Biochemist: The target is a zinc/iron-chelating domain-containing protein from Alphaproteobacteria: MSNTAELRADCTRCAALCCMAPAFDKSESFAIDKPASTPCPKLSSSGACTIHEKREELGFSGCIVYECLGAGQRVTQEVFEGRSWLEEPALKDRMTRAFLAMRKIHELLAMLAAAEALPLDEEERQRMADLQADLNPPEGWSEEALARAPIEEMTARTNMFLRSLRKHVGAGSAP

The starting minibinder is: MTEKEKLEEDTKELKELLKKFKKGKKTKKDKVKARELKDKIQKPFKKDAPISIEAAINFAEISEEGLDLID

A model of the two together, with the target as the first chain:
């Protein structure tokens, strides 16, 4: 309950962070190079993608595949209290750093959520709950807390836990 | 092809790219492909479902192979 984060993107509540924060490398997935923390040239001043319905045919299939796992709206609404770099350009680099950190946290939370359906024993349940509490603290995330979060350590702990669950998923593991 | 078989193919291709990255053979094209595969493996097959547990465990096992090398 207290450790349940929204892991679905709601772009209507987001400051278009995925169109600004991550870098694009020109490829089959992105028609252009774009540095990190730099608005995509296809993004309008109002925060709408001007090619949204044509992304695949225009060489931006990478934007269709990408999933922020709810990090975008959480950074915009929780961390920056509804403020947006679209209205306050000085926020751009700060929102980028918060978005990239939150995206990683939400990635780990999504992986742990997938494990909730497994028949975990009590030690495994406690380890998962401890990880979830660290990744989604009840007081929420502030910009400063995200900047100091030990993301690499949290990632390593989460991955170690998940690897230990392979025994619950294997050939012939039918419900 | 089933969703499970597609997941296995994408995971296998990602592992091969990470092996190349460990050998110092990281190109922009391969980096972008690896990121695309990572995103595909994480995207839920079901509406409103999070990523599959098999994908999550695969990512955790691949992480020792160098998922951080994609970024």
């Amino acid at each position: 309950m207290s450790n349940t984060a929204e892991l679905r993107a709601d772009c209507t509540r987001c400051a278009a962070l995925c169109c600004m924060a991550p870098a694009f490398d020109k490829s089959e997935s992105f028609a252009i190079d774009k540095p990190a923390s730099t608005p995509c040239p296809k993004l309008s001043s109002s925060g709408a993608c001007t090619i949204h319905e044509k992304r695949e045919e225009l060489g931006f299939s990478g934007c269709i595949v990408y999933e922020c796992l709810g990090a975008g709206q959480r950074v915009t609404q929780e961390v920056f209290e509804g403020r947006s770099w679209l209205e306050e350009p000085a926020l751009k680099d700060r929102m980028t750093r918060a978005f990239l950190a939150m995206r990683k946290i939400h990635e780990l939370l999504a992986m742990l959520a997938a494990a909730e359906a497994l028949p975990l024993d009590e030690e495994e349940r406690q380890r998962m709950a401890d990880l979830q509490a660290d990744l989604n603290p009840p007081e929420g995330w502030s910009e400063e807390a995200l900047a100091r979060a030990p993301i690499e350590e949290m990632t390593a702990r989460t991955n170690m836990f998940l690897r230990s669950l392979r025994k619950h998923v294997g050939a012939g593991s039918a419900p | 092809m089933t969703e499970k078989e597609k997941l296995e193919e994408d995971t296998k291709e990602l592992k091969e790219l990470l092996k190349k990255f460990k050998k110092g053979k990281k190109t922009k094209k391969d980096k972008v492909k690896a990121r695309e595969l990572k995103d595909k493996i994480q995207k839920p097959f079901k509406k409103d479902a999070p990523i599959s547990i098999e994908a999550a465990i695969n990512f955790a096992e691949i992480s020792e192979e160098g998922l951080d090398l994609i970024d």

Structural biologist: Every structure and binding outcome here is a prediction, with no measured affinity behind it.

Biochemist: Take D48N, I51F and I57E together. The binder's Asp48 has no steady contact, Ile51 rests on target Ala110 and Met111, and Ile57 on target Leu165, Arg166 and Val169. What is expected relative to the starting design, our reference?

Structural biologist: Likely far weaker binding, with no reliable pose. Bulk or charge at mostly nonpolar contacts may be responsible, but the mutations can't be separated.

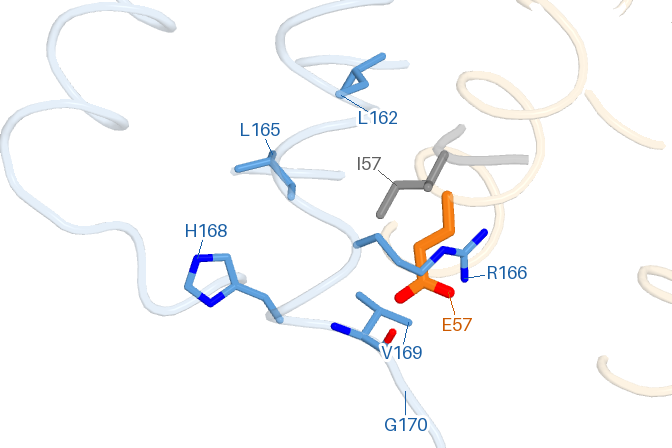
I57E laid onto the starting pose near target Leu165, Arg166 and Val169, with the old side chain gray, the new one orange and target residues blue. The close-ups each come from a single predicted structure, whose polar contacts are dashed; some don't hold up in repeat predictions, and the text doesn't count them.

Biochemist: Binder Glu61 lies against target Arg163 and forms a salt bridge with Arg166. Might E61D bind more poorly?

Structural biologist: No; binding should be similar, and the reference stands. Asp61 keeps the Arg166 bridge, though neighbouring binder residues lose some contacts.

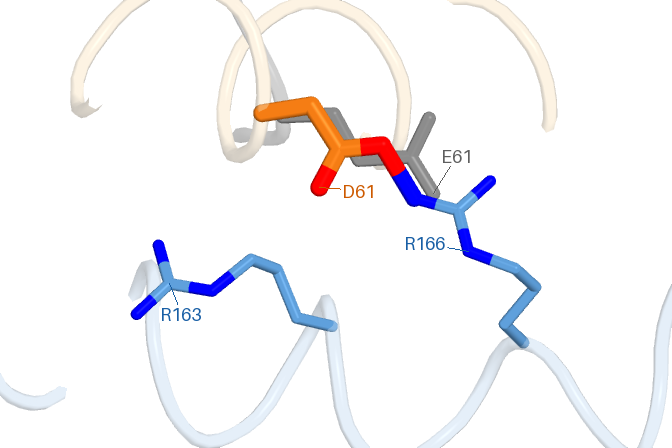
E61D with target Arg163 and Arg166.

Biochemist: Binder Ser52 grazes target Ala114, while Ala60 sits against target Asn159 and Leu162, with a backbone hydrogen bond to Arg163. Do S52W and A60Q leave binding intact?

Structural biologist: No, predicted binding drops sharply, and no dependable pose emerges. Either larger side chain could crowd the interface.

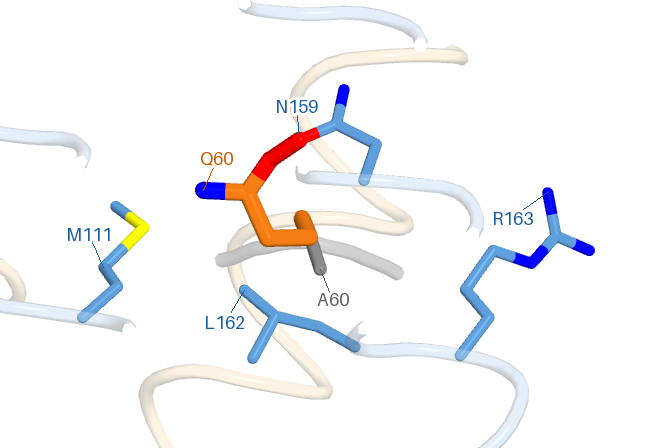
A60Q with target Asn159, Leu162 and Arg163.

Biochemist: Does I57L, at the contact with target Leu165, Arg166 and Val169, gain or lose affinity?

Structural biologist: It gains predicted affinity and becomes the reference. Leu57 trades target Leu165 for Leu162, keeping the others. Elsewhere, binder Phe45 reaches target Met111, and binder Lys46 pairs with target Glu67. Leucine's different branching probably fits this patch better.

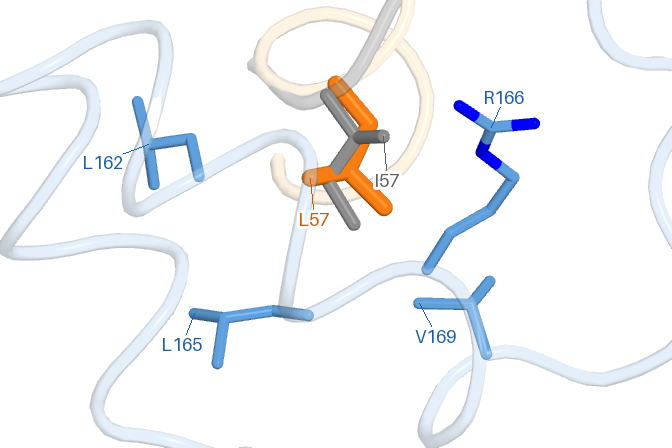
I57L with target Leu162, Leu165, Arg166 and Val169.

Biochemist: What is expected from K15L with S52A? Binder Lys15 has no steady target contact, and Ser52 only brushes target Ala114.

Structural biologist: Likely improved binding, so both carry forward. Leu15 remains off the interface and Ala52 hardly meets Ala114, so their contacts don't explain it. Both residues favor helices, which might steady the binder.

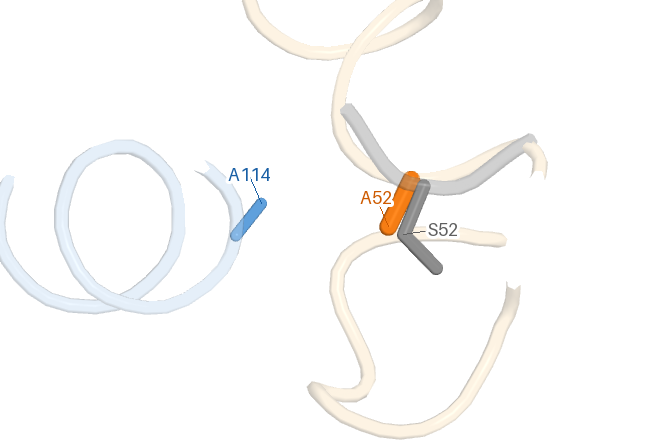
S52A with target Ala114.

Biochemist: Binder Gln42 hydrogen-bonds to target Arg103 and Glu107, while Lys31 and Glu61 now just skim target Asp25 and Arg166, respectively. Might K31M, Q42I and E61Q together bind more poorly?

Structural biologist: Yes, much poorer binding is expected. Ile42 touches Glu107 but cannot make those hydrogen bonds, and Met31 and Gln61 have no steady partners. The lost polar contacts plausibly contribute.

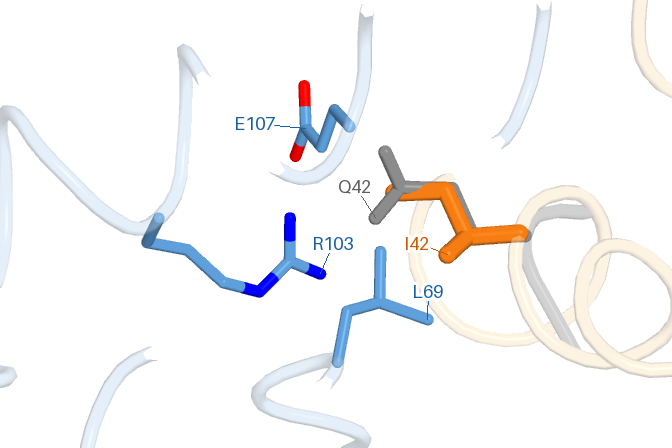
Q42I with target Arg103 and Glu107.

Biochemist: Next come Q42Y, A52R and I53V. Binder Gln42 has those hydrogen bonds, Ala52 grazes target Ala114, and Ile53 covers target Ala114, Ala115 and Leu118. Does binding survive intact?

Structural biologist: No, it is predicted to weaken, and the pose shifts. Val53 keeps the same partners and Arg52 still only grazes Ala114. Tyr42 gives up the hydrogen bonds to lie on target Met111, a possible cause.

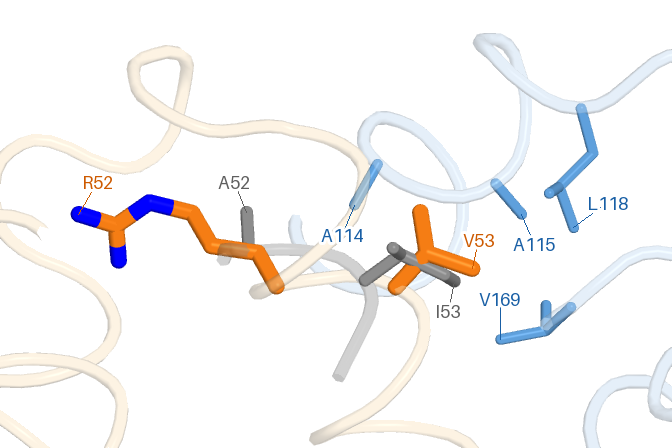
I53V and A52R with target Ala114, Ala115 and Leu118.

Biochemist: Q42H alters that hydrogen-bonding glutamine, and F45R replaces a binder ring lying on target Leu69, Ala110 and Met111. Does the pair gain or lose affinity?

Structural biologist: It loses heavily in the prediction. His42 touches target Glu107 and Met111 without hydrogen bonds, and Arg45 finds no steady contact. A charge probably suits that greasy patch poorly, though either mutation could matter.

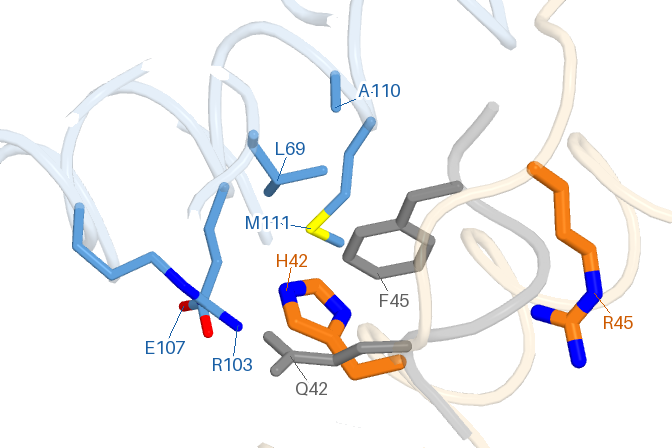
Q42H and F45R with target Leu69, Arg103, Glu107, Ala110 and Met111.

Biochemist: What is expected from E36Q, K47A and I53K? Binder Glu36 hydrogen-bonds to target Ser29, Lys47 has no steady partner, and Ile53 covers the patch from target Ala114 to Leu118.

Structural biologist: Likely impaired binding. Gln36 only brushes target Glu28 and Ser29, Ala47 stays clear, and Lys53 retains just Leu118. Reduced nonpolar packing may be part of the cost.

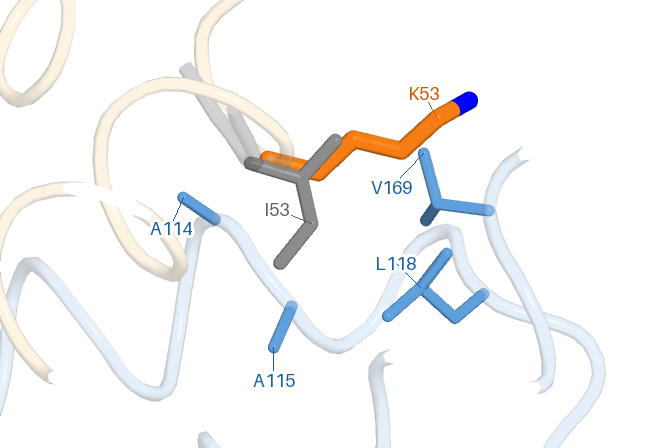
I53K with target Ala114, Ala115 and Leu118.

Biochemist: Binder Gln42 bonds to target Arg103 and Glu107, Leu57 meets target Leu162, Arg166 and Val169, and Glu61 skims Arg166. Might Q42A, L57F and E61P together bind more poorly?

Structural biologist: Yes, far poorer binding is expected, with no trustworthy pose. Lost hydrogen bonds, a bulky ring and a proline within a helix are all suspects.

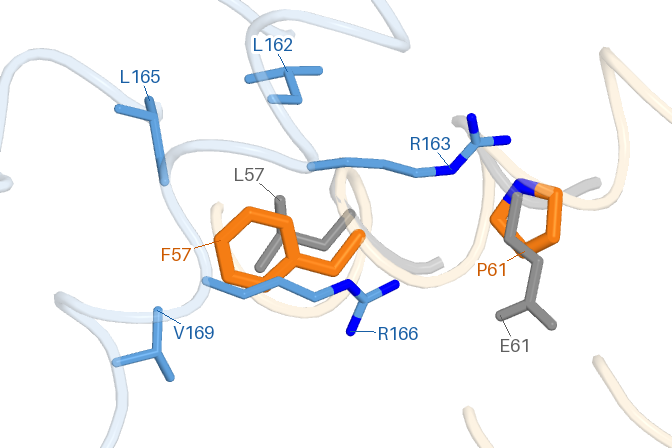
L57F and E61P with target Leu162, Arg163, Arg166 and Val169.

Biochemist: On the present reference, where binder Glu61 scarcely reaches target Arg166, does E61D leave binding intact?

Structural biologist: Yes, and it improves predicted binding, giving a new reference. Asp61 bridges target Arg163 and Arg166, although binder Glu64 loses its Arg163 bridge. This mutation was neutral earlier, so the shorter acid's advantage apparently depends on the mutations adopted since.

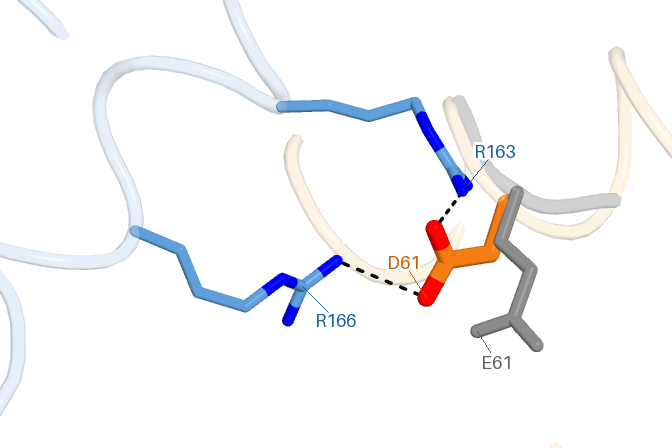
E61D with target Arg163 and Arg166.

Biochemist: Binder Asp39 lightly touches target Val65 and Tyr66, and Glu54 has no steady contact. Does D39Q with E54Q gain or lose affinity?

Structural biologist: It loses predicted affinity. Gln39 settles on both residues and hydrogen-bonds to the backbone of target Glu67, while Gln54 grazes target Val169. Those added contacts don't explain the loss.

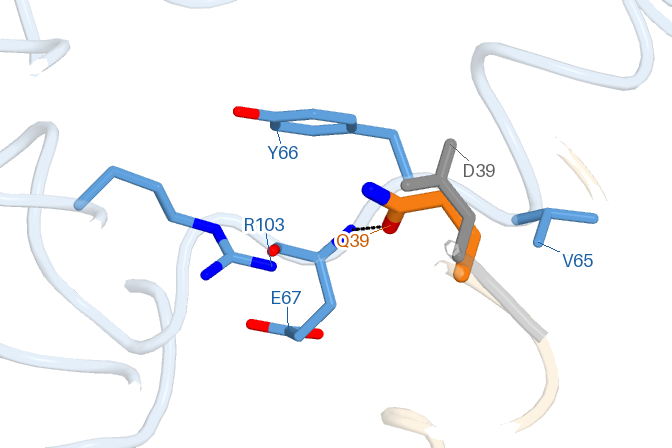
D39Q with target Val65, Tyr66 and Glu67.

Biochemist: What is expected from E36I, K46L and N58D? Binder Glu36 hydrogen-bonds to target Ser29, Lys46 forms a salt bridge with target Glu67, and Asn58 now has no steady partner.

Structural biologist: Likely improved binding, and all three carry forward. Ile36 rests on Ser29. Leu46 nestles against target Leu7, Arg8 and Leu69, with a backbone hydrogen bond to Arg8, and Asp58 bridges target Arg166. The new packing and charge pairing probably outweigh the lost bonds, though no single mutation can be credited.

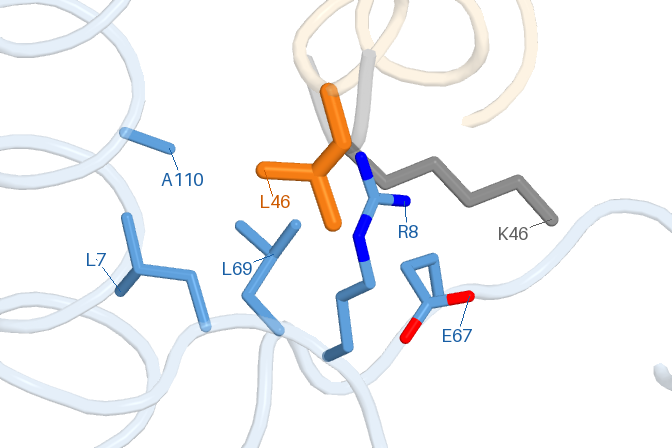
K46L with target Leu7, Arg8, Glu67 and Leu69.

Biochemist: Binder Glu54 has no steady contact. Might E54Q alone bind more poorly?

Structural biologist: No; binding should be similar. Gln54 also stays clear of the target, and the reference is unchanged.

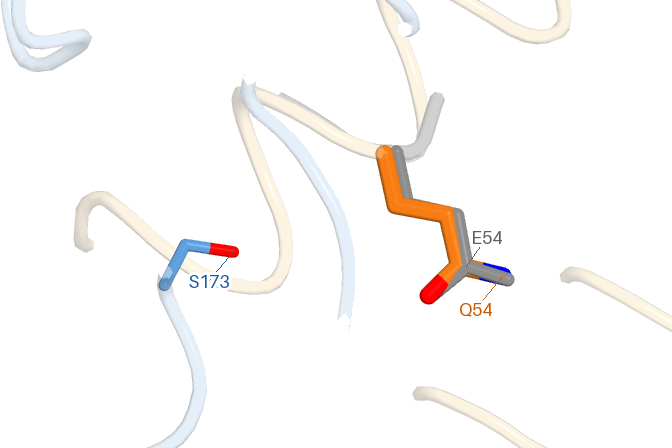
E54Q with target Ser173.

Biochemist: Binder Arg35 forms a salt bridge with target Asp25, and Asp39 brushes target Val65 and Tyr66. Do R35K and D39Q leave binding intact?

Structural biologist: Yes, essentially untouched in the prediction, so neither is adopted. Lys35 preserves the bridge, suggesting either positive residue serves. Gln39 meets Tyr66 and hydrogen-bonds to target Arg103 without evident benefit.

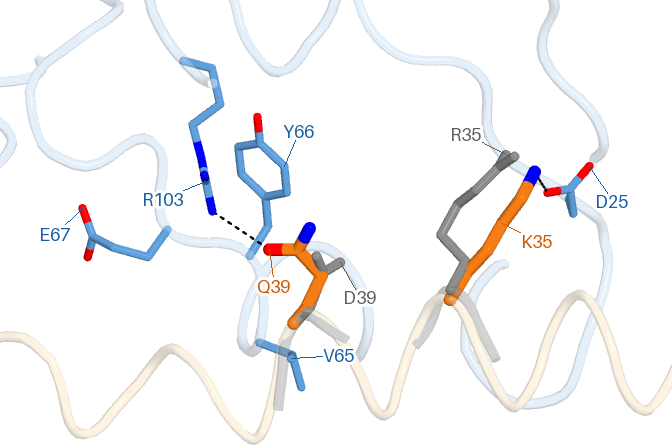
D39Q and R35K with target Asp25, Tyr66 and Arg103.

Biochemist: Does D39Q, at that same light contact, gain or lose affinity when paired with P50K? Binder Pro50 has no steady partner.

Structural biologist: It loses predicted affinity. Gln39 meets target Tyr66 and the Glu67 backbone, Lys50 makes no steady contact, and binder Ser63 and Glu64 let go of target Asn159. Replacing proline might alter the start of their helix.

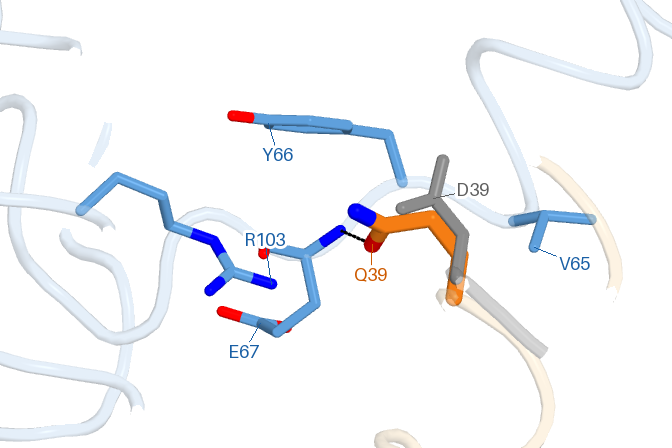
D39Q with target Tyr66 and Glu67.

Biochemist: Binder Phe45 now lies on target Ala110 and Met111. What is expected from F45Y?

Structural biologist: Likely impaired binding, so the reference stays. Tyr45 keeps both partners, but other contacts rearrange, and binder Asp61 loses its bridge to target Arg163. The hydroxyl may be awkward to accommodate on this nonpolar patch.

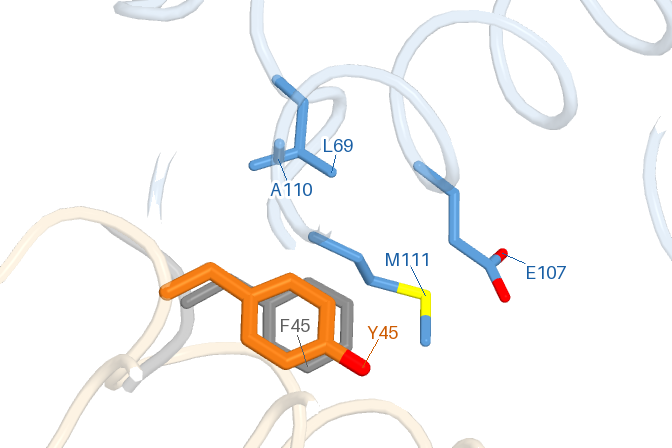
F45Y with target Ala110 and Met111.

Biochemist: Which design comes out best overall?

Structural biologist: The one carrying K15L, E36I, K46L, S52A, I57L, N58D and E61D. It has a confidently modelled interface and is predicted to bind far better than the start: MTEKEKLEEDTKELLELLKKFKKGKKTKKDKVKARILKDKIQKPFLKDAPIAIEAALDFADISEEGLDLID

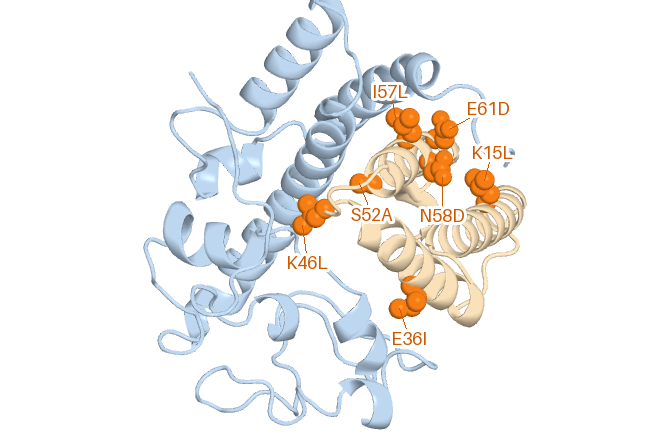
The final complex, with the target pale blue, the binder pale orange and side chains that differ from the start as orange spheres.

Biochemist: So what does this target want from a binder?

Structural biologist: The predictions favor nonpolar side chains at its greasy patches: binder Phe45, Ala56 and Phe59 around target Met111, Ile53 on target Leu118, Leu57 by target Leu162, and Leu46 against target Leu7 and Leu69. Around these, they favor binder Asp58 and Asp61 facing target Arg166, with Asp61 also reaching Arg163, and a positive residue at binder position 35 for target Asp25. Binder Gln42, bonded to target Arg103 and Glu107, and the small Ala60 beside target Asn159 look worth keeping.

They disfavor tyrosine at binder position 45, and glutamine at 39 never brings a predicted gain despite its extra contacts. Charge at 45, 53 or 57, more bulk at 52, 57 or 60, and proline at 61 also look best avoided, though that evidence comes only from combined mutations.